# Reading a minibinder's interface with a restriction endonuclease S subunit

The starting design is a helical minibinder of 86 residues, modelled against subunit S of a bacterial restriction endonuclease.

Target: MDNSFANRAKIEALKAGATFNNNELCNLFQCSPQGGMRRSRRTNTLVLIRDYTGFNPYDDRWKEDVLLYTGMGLVGDQYFNTAQNKTLYFSGSSTIGIHLFERKNRVYTYVGKVVLAAKPYYGRQSDSMGKDRQVCIFPLRLKKNENDKGYIVEG

Starting binder: MKEILALALDAMEEILLEQNPEKKEEVRKLMKELRRKFEAGELTDSEKYNVLKIFLFYQIDEYGDEFLEEVKKEAEALERKRRAAQ

Predicted starting complex, target first:
């Protein structure tokens, strides 16, 4: 039974501070149970996880109201045309909803809907085995209202 | 420690393949070398730490608190040794 319409309504009703375990999150968004960037075509969403367990392999940072979110890829260089990095890069010109969660241990807390705050750019970080490599950096901010598309990458 | 590392290496290949979908051959070569080093007792403290770090980040929902605290303790000990060697 495809319940994606019901799930979309529940997702739209989410309020900041709502908590989930991983199974509940994945059942609601109909996305992969693994990873920090989880797309679902069924709910037309991209779930972003920011982890606070202290073993996060990415160097994500808030600068005031902007989160500098590192793209996906654990080995070698990341590129904007790969997997969910492409999804997020072009998100301002699509209908996809981007939803940010913070994970502490096994509890996922909903932060809200986000959009690109500025043009994504390449930076440098170590990969999962300590090698210097190119990463994708996505400046994100909270979506202000339903008409807020965020920064739109032309292309 | 050896049992924790074995478990972490077993999980690691699938994690890397999912997170790097366009780098399957590179991931498989890395895992073959890490497994070879593990069996030979040749993994460095840095390699062990990096393996446990990935495990903790991606497998946290699959295990209970007592086991995860044990893995965290091992990873923190390795990180201190790794920093001292750098």
């Amino acid at each position: 039974m495809d319940n994606s319409f019901a799930n979309r309504a529940k997702i739209e009703a989410l309020k900041a501070g709502a908590t989930f375990n991983n199974n509940e999150l994945c059942n609601l968004f109909q996305c992969s149970p693994q990873g920090g960037m989880r797309r679902s075509r069924r709910t037309n969403t991209l779930v972003l996880i920011r982890d606070y367990t202290g073993f996060n392999p990415y160097d994500d940072r808030w600068k005031e109201d902007v989160l500098l979110y590192t793209g996906m890829g654990l080995v070698g260089d990341q590129y904007f045309n790969t997997a969910q990095n492409k999804t997020l890069y072009f998100s301002g010109s699509s209908t996809i909803g981007i939803h940010l969660f913070e994970r502490k241990n096994r509890v996922y807390t909903y932060v809200g809907k986000v959009v690109l705050a500025a043009k994504p750019y390449y930076g440098r970080q170590s990969d999962s085995m300590g090698k210097d490599r190119q990463v994708c950096i996505f400046p994100l901010r909270l979506k202000k209202n339903e008409n807020d598309k965020g920064y739109i990458v032309e292309g | 420690m050896k049992e924790i590392l074995a478990l972490a290496l077993d999980a690691m290949e699938e994690i890397l393949l999912e997170q790097n979908p366009e780098k399957k051959e590179e991931v498989r070569k890395l895992m073959k070398e890490l497994r070879r080093k593990f069996e030979a007792g040749e993994l460095t403290d840095s390699e062990k730490y990096n393996v446990l770090k990935i495990f903790l980040f991606y497998q946290i929902d699959e295990y209970g608190d007592e086991f995860l605290e044990e893995v965290k303790k091992e990873a923190e000990a390795l990180e201190r040794k790794r920093r001292a060697a750098q």

The end of the binder's first helix and the following loop lie against the target's Gly73, Leu74 and Val75. Helices 2 and 3 meet the target's Met129, while helices 3 and 4 flank its Phe55. Farther along, the binder's Asp61 and Asp65 form salt bridges with the target's Arg103 and Arg106, respectively.

Nothing here has been tested at the bench: all structures and binding effects are computed. Each variant adds mutations to the parent, the best design so far.

## 1. F57H and Q59S

F57H with Q59S is worth a look because it leaves predicted binding about where it was. In helix 3, His57 keeps the phenylalanine's packing against the target's Asp51, Asn56 and Pro57, along with its backbone hydrogen bond to Arg103. It also reaches the target's Phe55 and hydrogen-bonds to Asp51, so a polar ring seems acceptable here. The binder's Gln59 only grazes the target's Gln34, leaving serine little to lose. The parent stays.

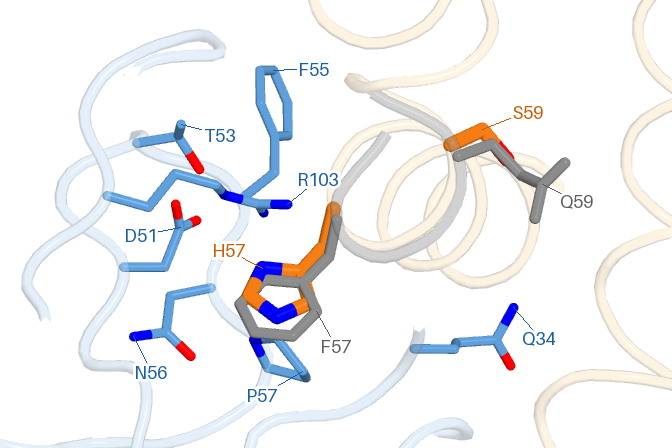
F57H and Q59S near the target's Gln34, Asp51, Phe55 and Arg103, with old side chains gray, new ones orange and target residues blue. Throughout, dashed lines are the polar contacts of just the one model drawn; the text goes by what most predictions agree on, which may be fewer bonds.

## 2. N20L and I60M

Relative to the parent, N20L with I60M lowers predicted affinity. The binder's loop residue Asn20 sits against target residues 73–75 and hydrogen-bonds to the backbone of Leu74 and Val75. Leucine has no polar side-chain atoms and scarcely reaches this stretch, a plausible cause of the decline. In the loop after helix 3, Met60 keeps the target's Thr53 and Arg103 but trades Asn105 for Arg106. Both mutations are dropped.

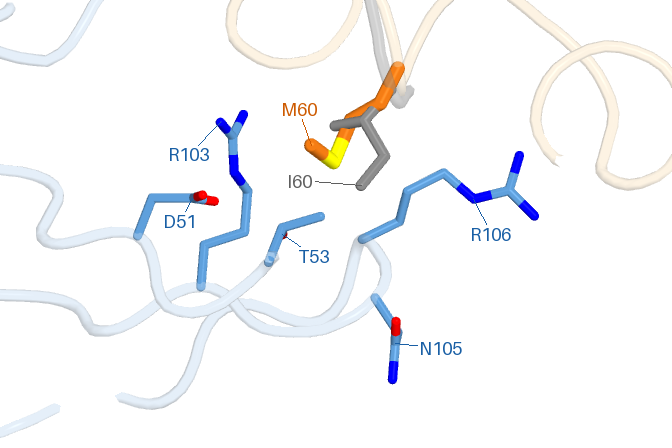
I60M beside the target's Thr53, Arg103, Asn105 and Arg106.

## 3. Q19Y and N20P

If the binder acquires Q19Y and N20P, the complex is expected to be much less stable. Tyr19, ending helix 1, gives up the glutamine's packing on the target's Leu74 and takes over the hydrogen bonds to the Leu74 and Val75 backbone. Pro20 instead meets the target's Thr82, and the binder's Leu16 loses both Leu74 and Val75. The new bonds apparently cannot make up for the rearrangement, and the parent is kept.

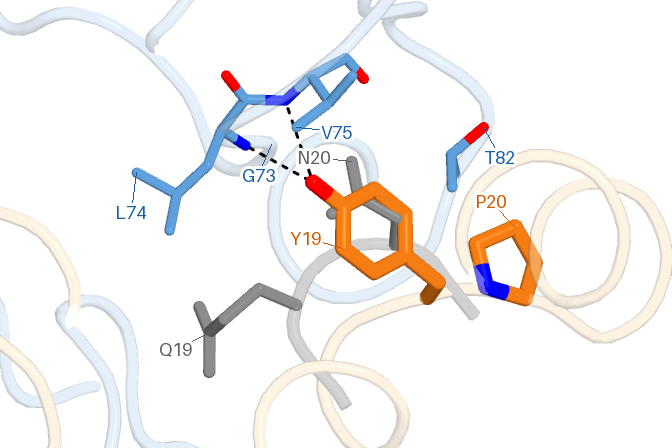
Q19Y and N20P near the target's Gly73, Leu74, Val75 and Thr82, with the old binder laid onto the new pose.

## 4. E18D and Q59L

E18D with Q59L deserves attention for sharply impairing predicted binding. In the parent, Glu18 of helix 1 hydrogen-bonds to the target's Ser32, and Gln59 brushes its Gln34. Aspartate shortens the first side chain and leucine makes the second nonpolar. The variant cannot be placed reliably on the target, so contacts cannot explain the result. Neither mutation is retained.

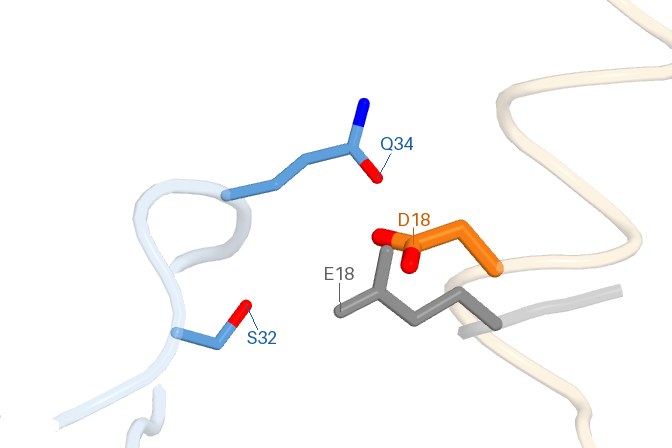
E18D near the target's Ser32 and Gln34, with the variant laid onto the parent's pose.

## 5. I15V and N50Q

Measured against the parent's prediction, I15V with N50Q reduces affinity. The binder's Ile15, in helix 1, is already marginal, and valine keeps only a light touch on the target's Leu74. In helix 3, Asn50 rests against the target's Ser128 and Met129, whereas glutamine hardly engages either. The longer side chain may fit poorly, though valine could share the blame. The parent stands.

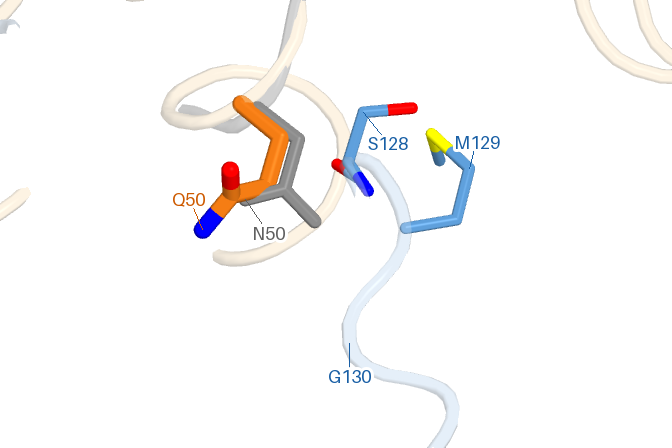
N50Q beside the target's Ser128, Met129 and Gly130.

## 6. N50S and G64A

With N50S and G64A, the modelled complex is about as stable as before. Ser50 retains the target's Met129 and hydrogen-bonds to the Ser128 backbone, suggesting that a short polar residue fits. The binder's loop residue Ala64, like the glycine, just skims the target's Arg106. The bond from the binder's Glu18 to Ser32 disappears without evident cost. The parent is unchanged.

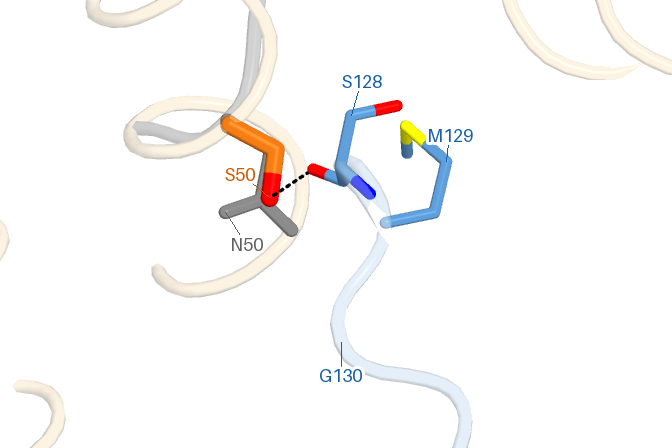
N50S beside the target's Ser128, Met129 and Gly130.

## 7. E22K and E47D

E22K with E47D is instructive because predicted binding hardly moves. The binder's loop residue Glu22 lies against the target's Thr82, while lysine finds no lasting partner. Shortening Glu47 in helix 3 loosens its contact with the target's Met129. Both contacts look peripheral, and neither mutation goes forward.

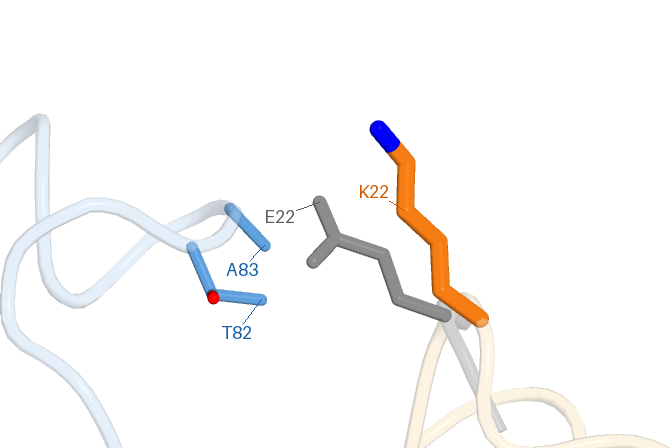
E22K near the target's Thr82 and Ala83.

## 8. N20I and L56W

Compared with the parent, N20I with L56W greatly lowers predicted affinity. Isoleucine cannot supply the side-chain hydrogen bonds that Asn20 offers the target's backbone. Tryptophan adds considerable bulk in helix 3, where Leu56 meets the target's Phe55. Either could be harmful, but no dependable pose emerges to tell them apart. Both are discarded.

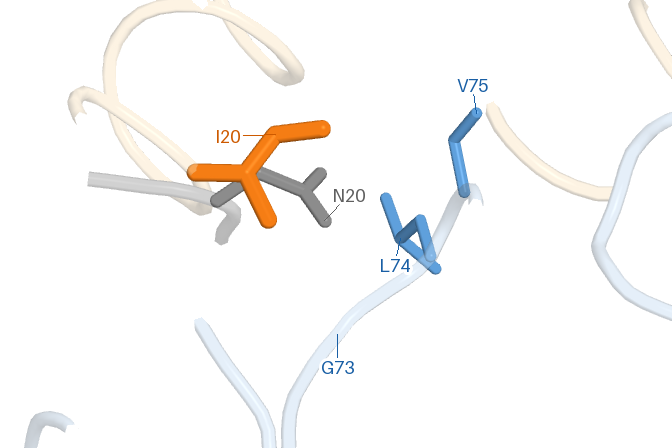
N20I near the target's Gly73, Leu74 and Val75.

## 9. N20D and A75F

Give the binder N20D and A75F, and the complex is predicted to be more stable. Asp20 preserves the asparagine's packing and its hydrogen bonds to the target's Leu74 and Val75 backbone; a carboxylate is well suited to accepting bonds from backbone NH groups. In helix 4, the binder's Phe75 meets the target's Phe55 as alanine did, but offers a broad aromatic surface. Either or both could explain the gain. This variant becomes the parent.

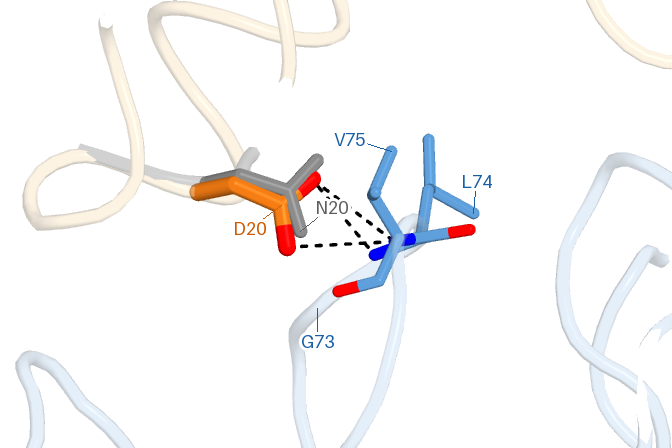
N20D beside the target's Gly73, Leu74 and Val75.

## 10. K23Q and L56I

K23Q with L56I merits a look because it weakens predicted binding. The binder's loop residue Lys23 hydrogen-bonds to the backbone of the target's Val75 and Asp77, but glutamine keeps only Asp77. Ile56, branched closer to its backbone than leucine, loses steady contact with the target's Phe55. Either loss could matter, and the parent is retained.

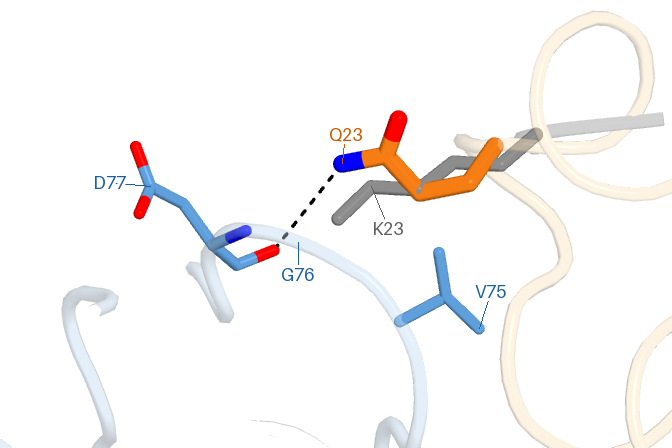
K23Q beside the target's Val75, Gly76 and Asp77.

## 11. D20A and L30I

With the parent as baseline, D20A with L30I decreases computed affinity. Ala20 loses the packing and hydrogen bonds to target residues 73–75, although the binder's Gln19 picks up a bond to the Leu74 backbone. In helix 2, Ile30 still contacts the target's Met129, as leucine did. That points toward position 20 without isolating it. Neither mutation is kept.

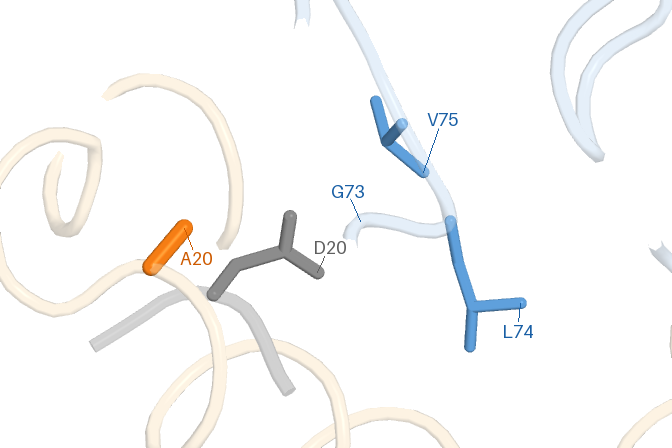
D20A near the target's Gly73, Leu74 and Val75.

## 12. F57L and D65G

Once the binder carries F57L and D65G, the complex is expected to be roughly as stable as before. Leu57 keeps the target's Asp51 and the backbone bond to Arg103 but lets go of Phe55, Asn56 and Pro57. Gly65, in helix 4, gives up the salt bridge to the target's Arg106. The contacts do not explain why these losses cost so little. The parent stays.

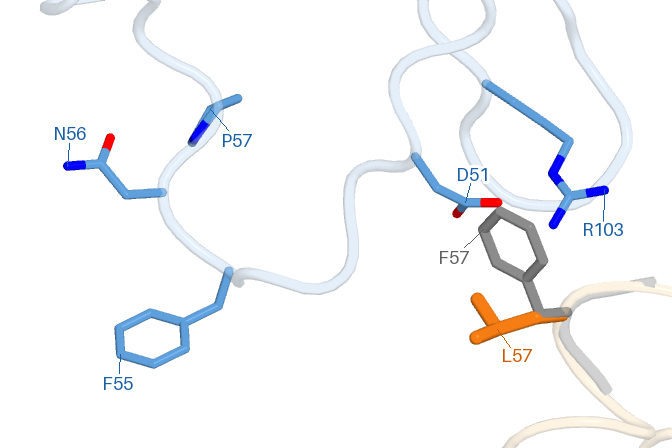
F57L among the target's Asp51, Phe55, Asn56, Pro57 and Arg103.

## 13. F57Y and Y58F

F57Y with Y58F is notable for improving predicted binding. The pair moves a hydroxyl between neighboring rings in helix 3. Tyr57 keeps the same target partners as phenylalanine, and Phe58 still lies against the target's Gly35 and Leu74. A hydroxyl may be more comfortable near polar Asp51 than near greasy Leu74, but the contacts reveal no clear cause. Both mutations enter the new parent.

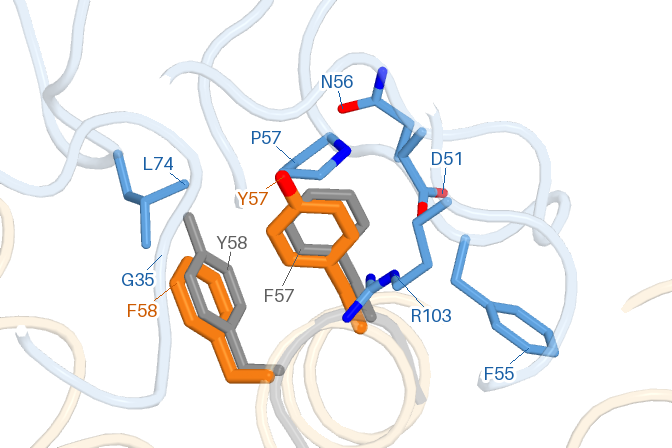
F57Y and Y58F among the target's Gly35, Asp51, Phe55, Pro57 and Leu74.

## 14. L16A and K53S

Set against the parent, L16A with K53S cuts predicted affinity steeply. Leu16 in helix 1 covers the target's Leu74 and Val75, while alanine only brushes Leu74. In helix 3, Ser53 replaces lysine's packing against the target's Phe55 with a hydrogen bond to that residue's backbone. Both remove nonpolar surface from hydrophobic patches, which probably outweighs the new bond. Both are dropped.

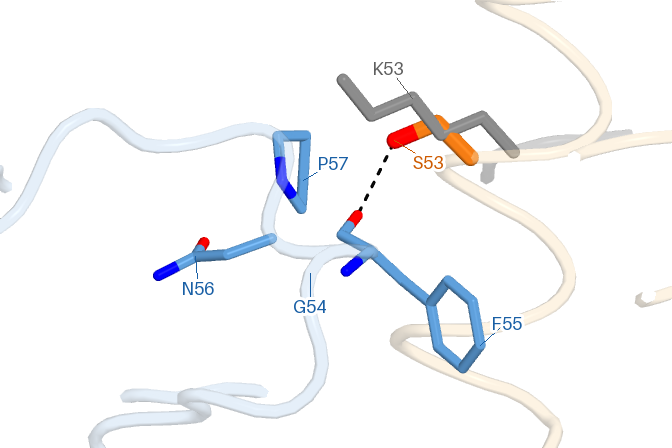
K53S beside the target's Gly54, Phe55, Asn56 and Pro57.

## 15. E22Y and L30K

Should the binder gain E22Y and L30K, the modelled complex becomes less stable. Tyr22 keeps the target's Thr82, and Lys30 reaches its Val75 as well as Met129, though the binder's Asn50 loses Met129. Placing a charge between hydrophobic residues may be costly, but the contacts alone do not settle it. The parent holds.

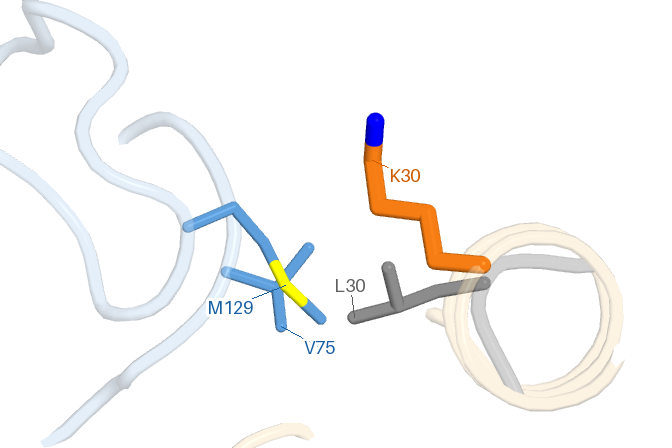
L30K near the target's Val75 and Met129.

## What this target wants

The best design is variant 13, carrying N20D, F57Y, Y58F and A75F. It is predicted to bind better than the start, with a confidently modelled interface.

Final binder: MKEILALALDAMEEILLEQDPEKKEEVRKLMKELRRKFEAGELTDSEKYNVLKIFLYFQIDEYGDEFLEEVKKEFEALERKRRAAQ

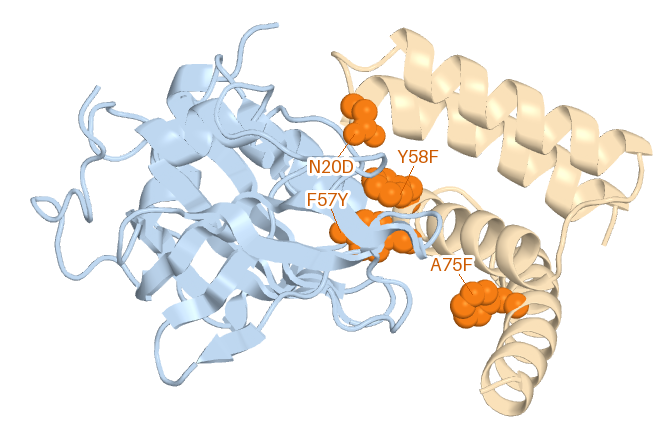
The final complex, with the target pale blue, the binder pale orange and side chains that differ from the start as orange spheres.

Since mutations came in pairs, these preferences are inferences. At the target's Gly73–Val75 loop, the predictions favor a short hydrogen-bond acceptor at binder position 20, supported by hydrophobic Leu16 and Phe58 and by Lys23 reaching the backbone. Every variant with a nonpolar residue at 20 fares worse.

Around the target's Phe55, they favor nonpolar contact from the binder's Lys53, Leu56 and Phe75. Position 57 is more forgiving, with tyrosine in the best design. Near the target's Met129, they favor leucine at binder position 30 and a short polar residue at 50. The binder's Asp61 pairs with the target's Arg103 in the final model but is never varied, while the Asp65 salt bridge appears dispensable.

The predictions argue against trimming Leu16 and Lys53 together, changing Leu56 to tryptophan or isoleucine, and putting lysine at 30, at least in the pairings tried.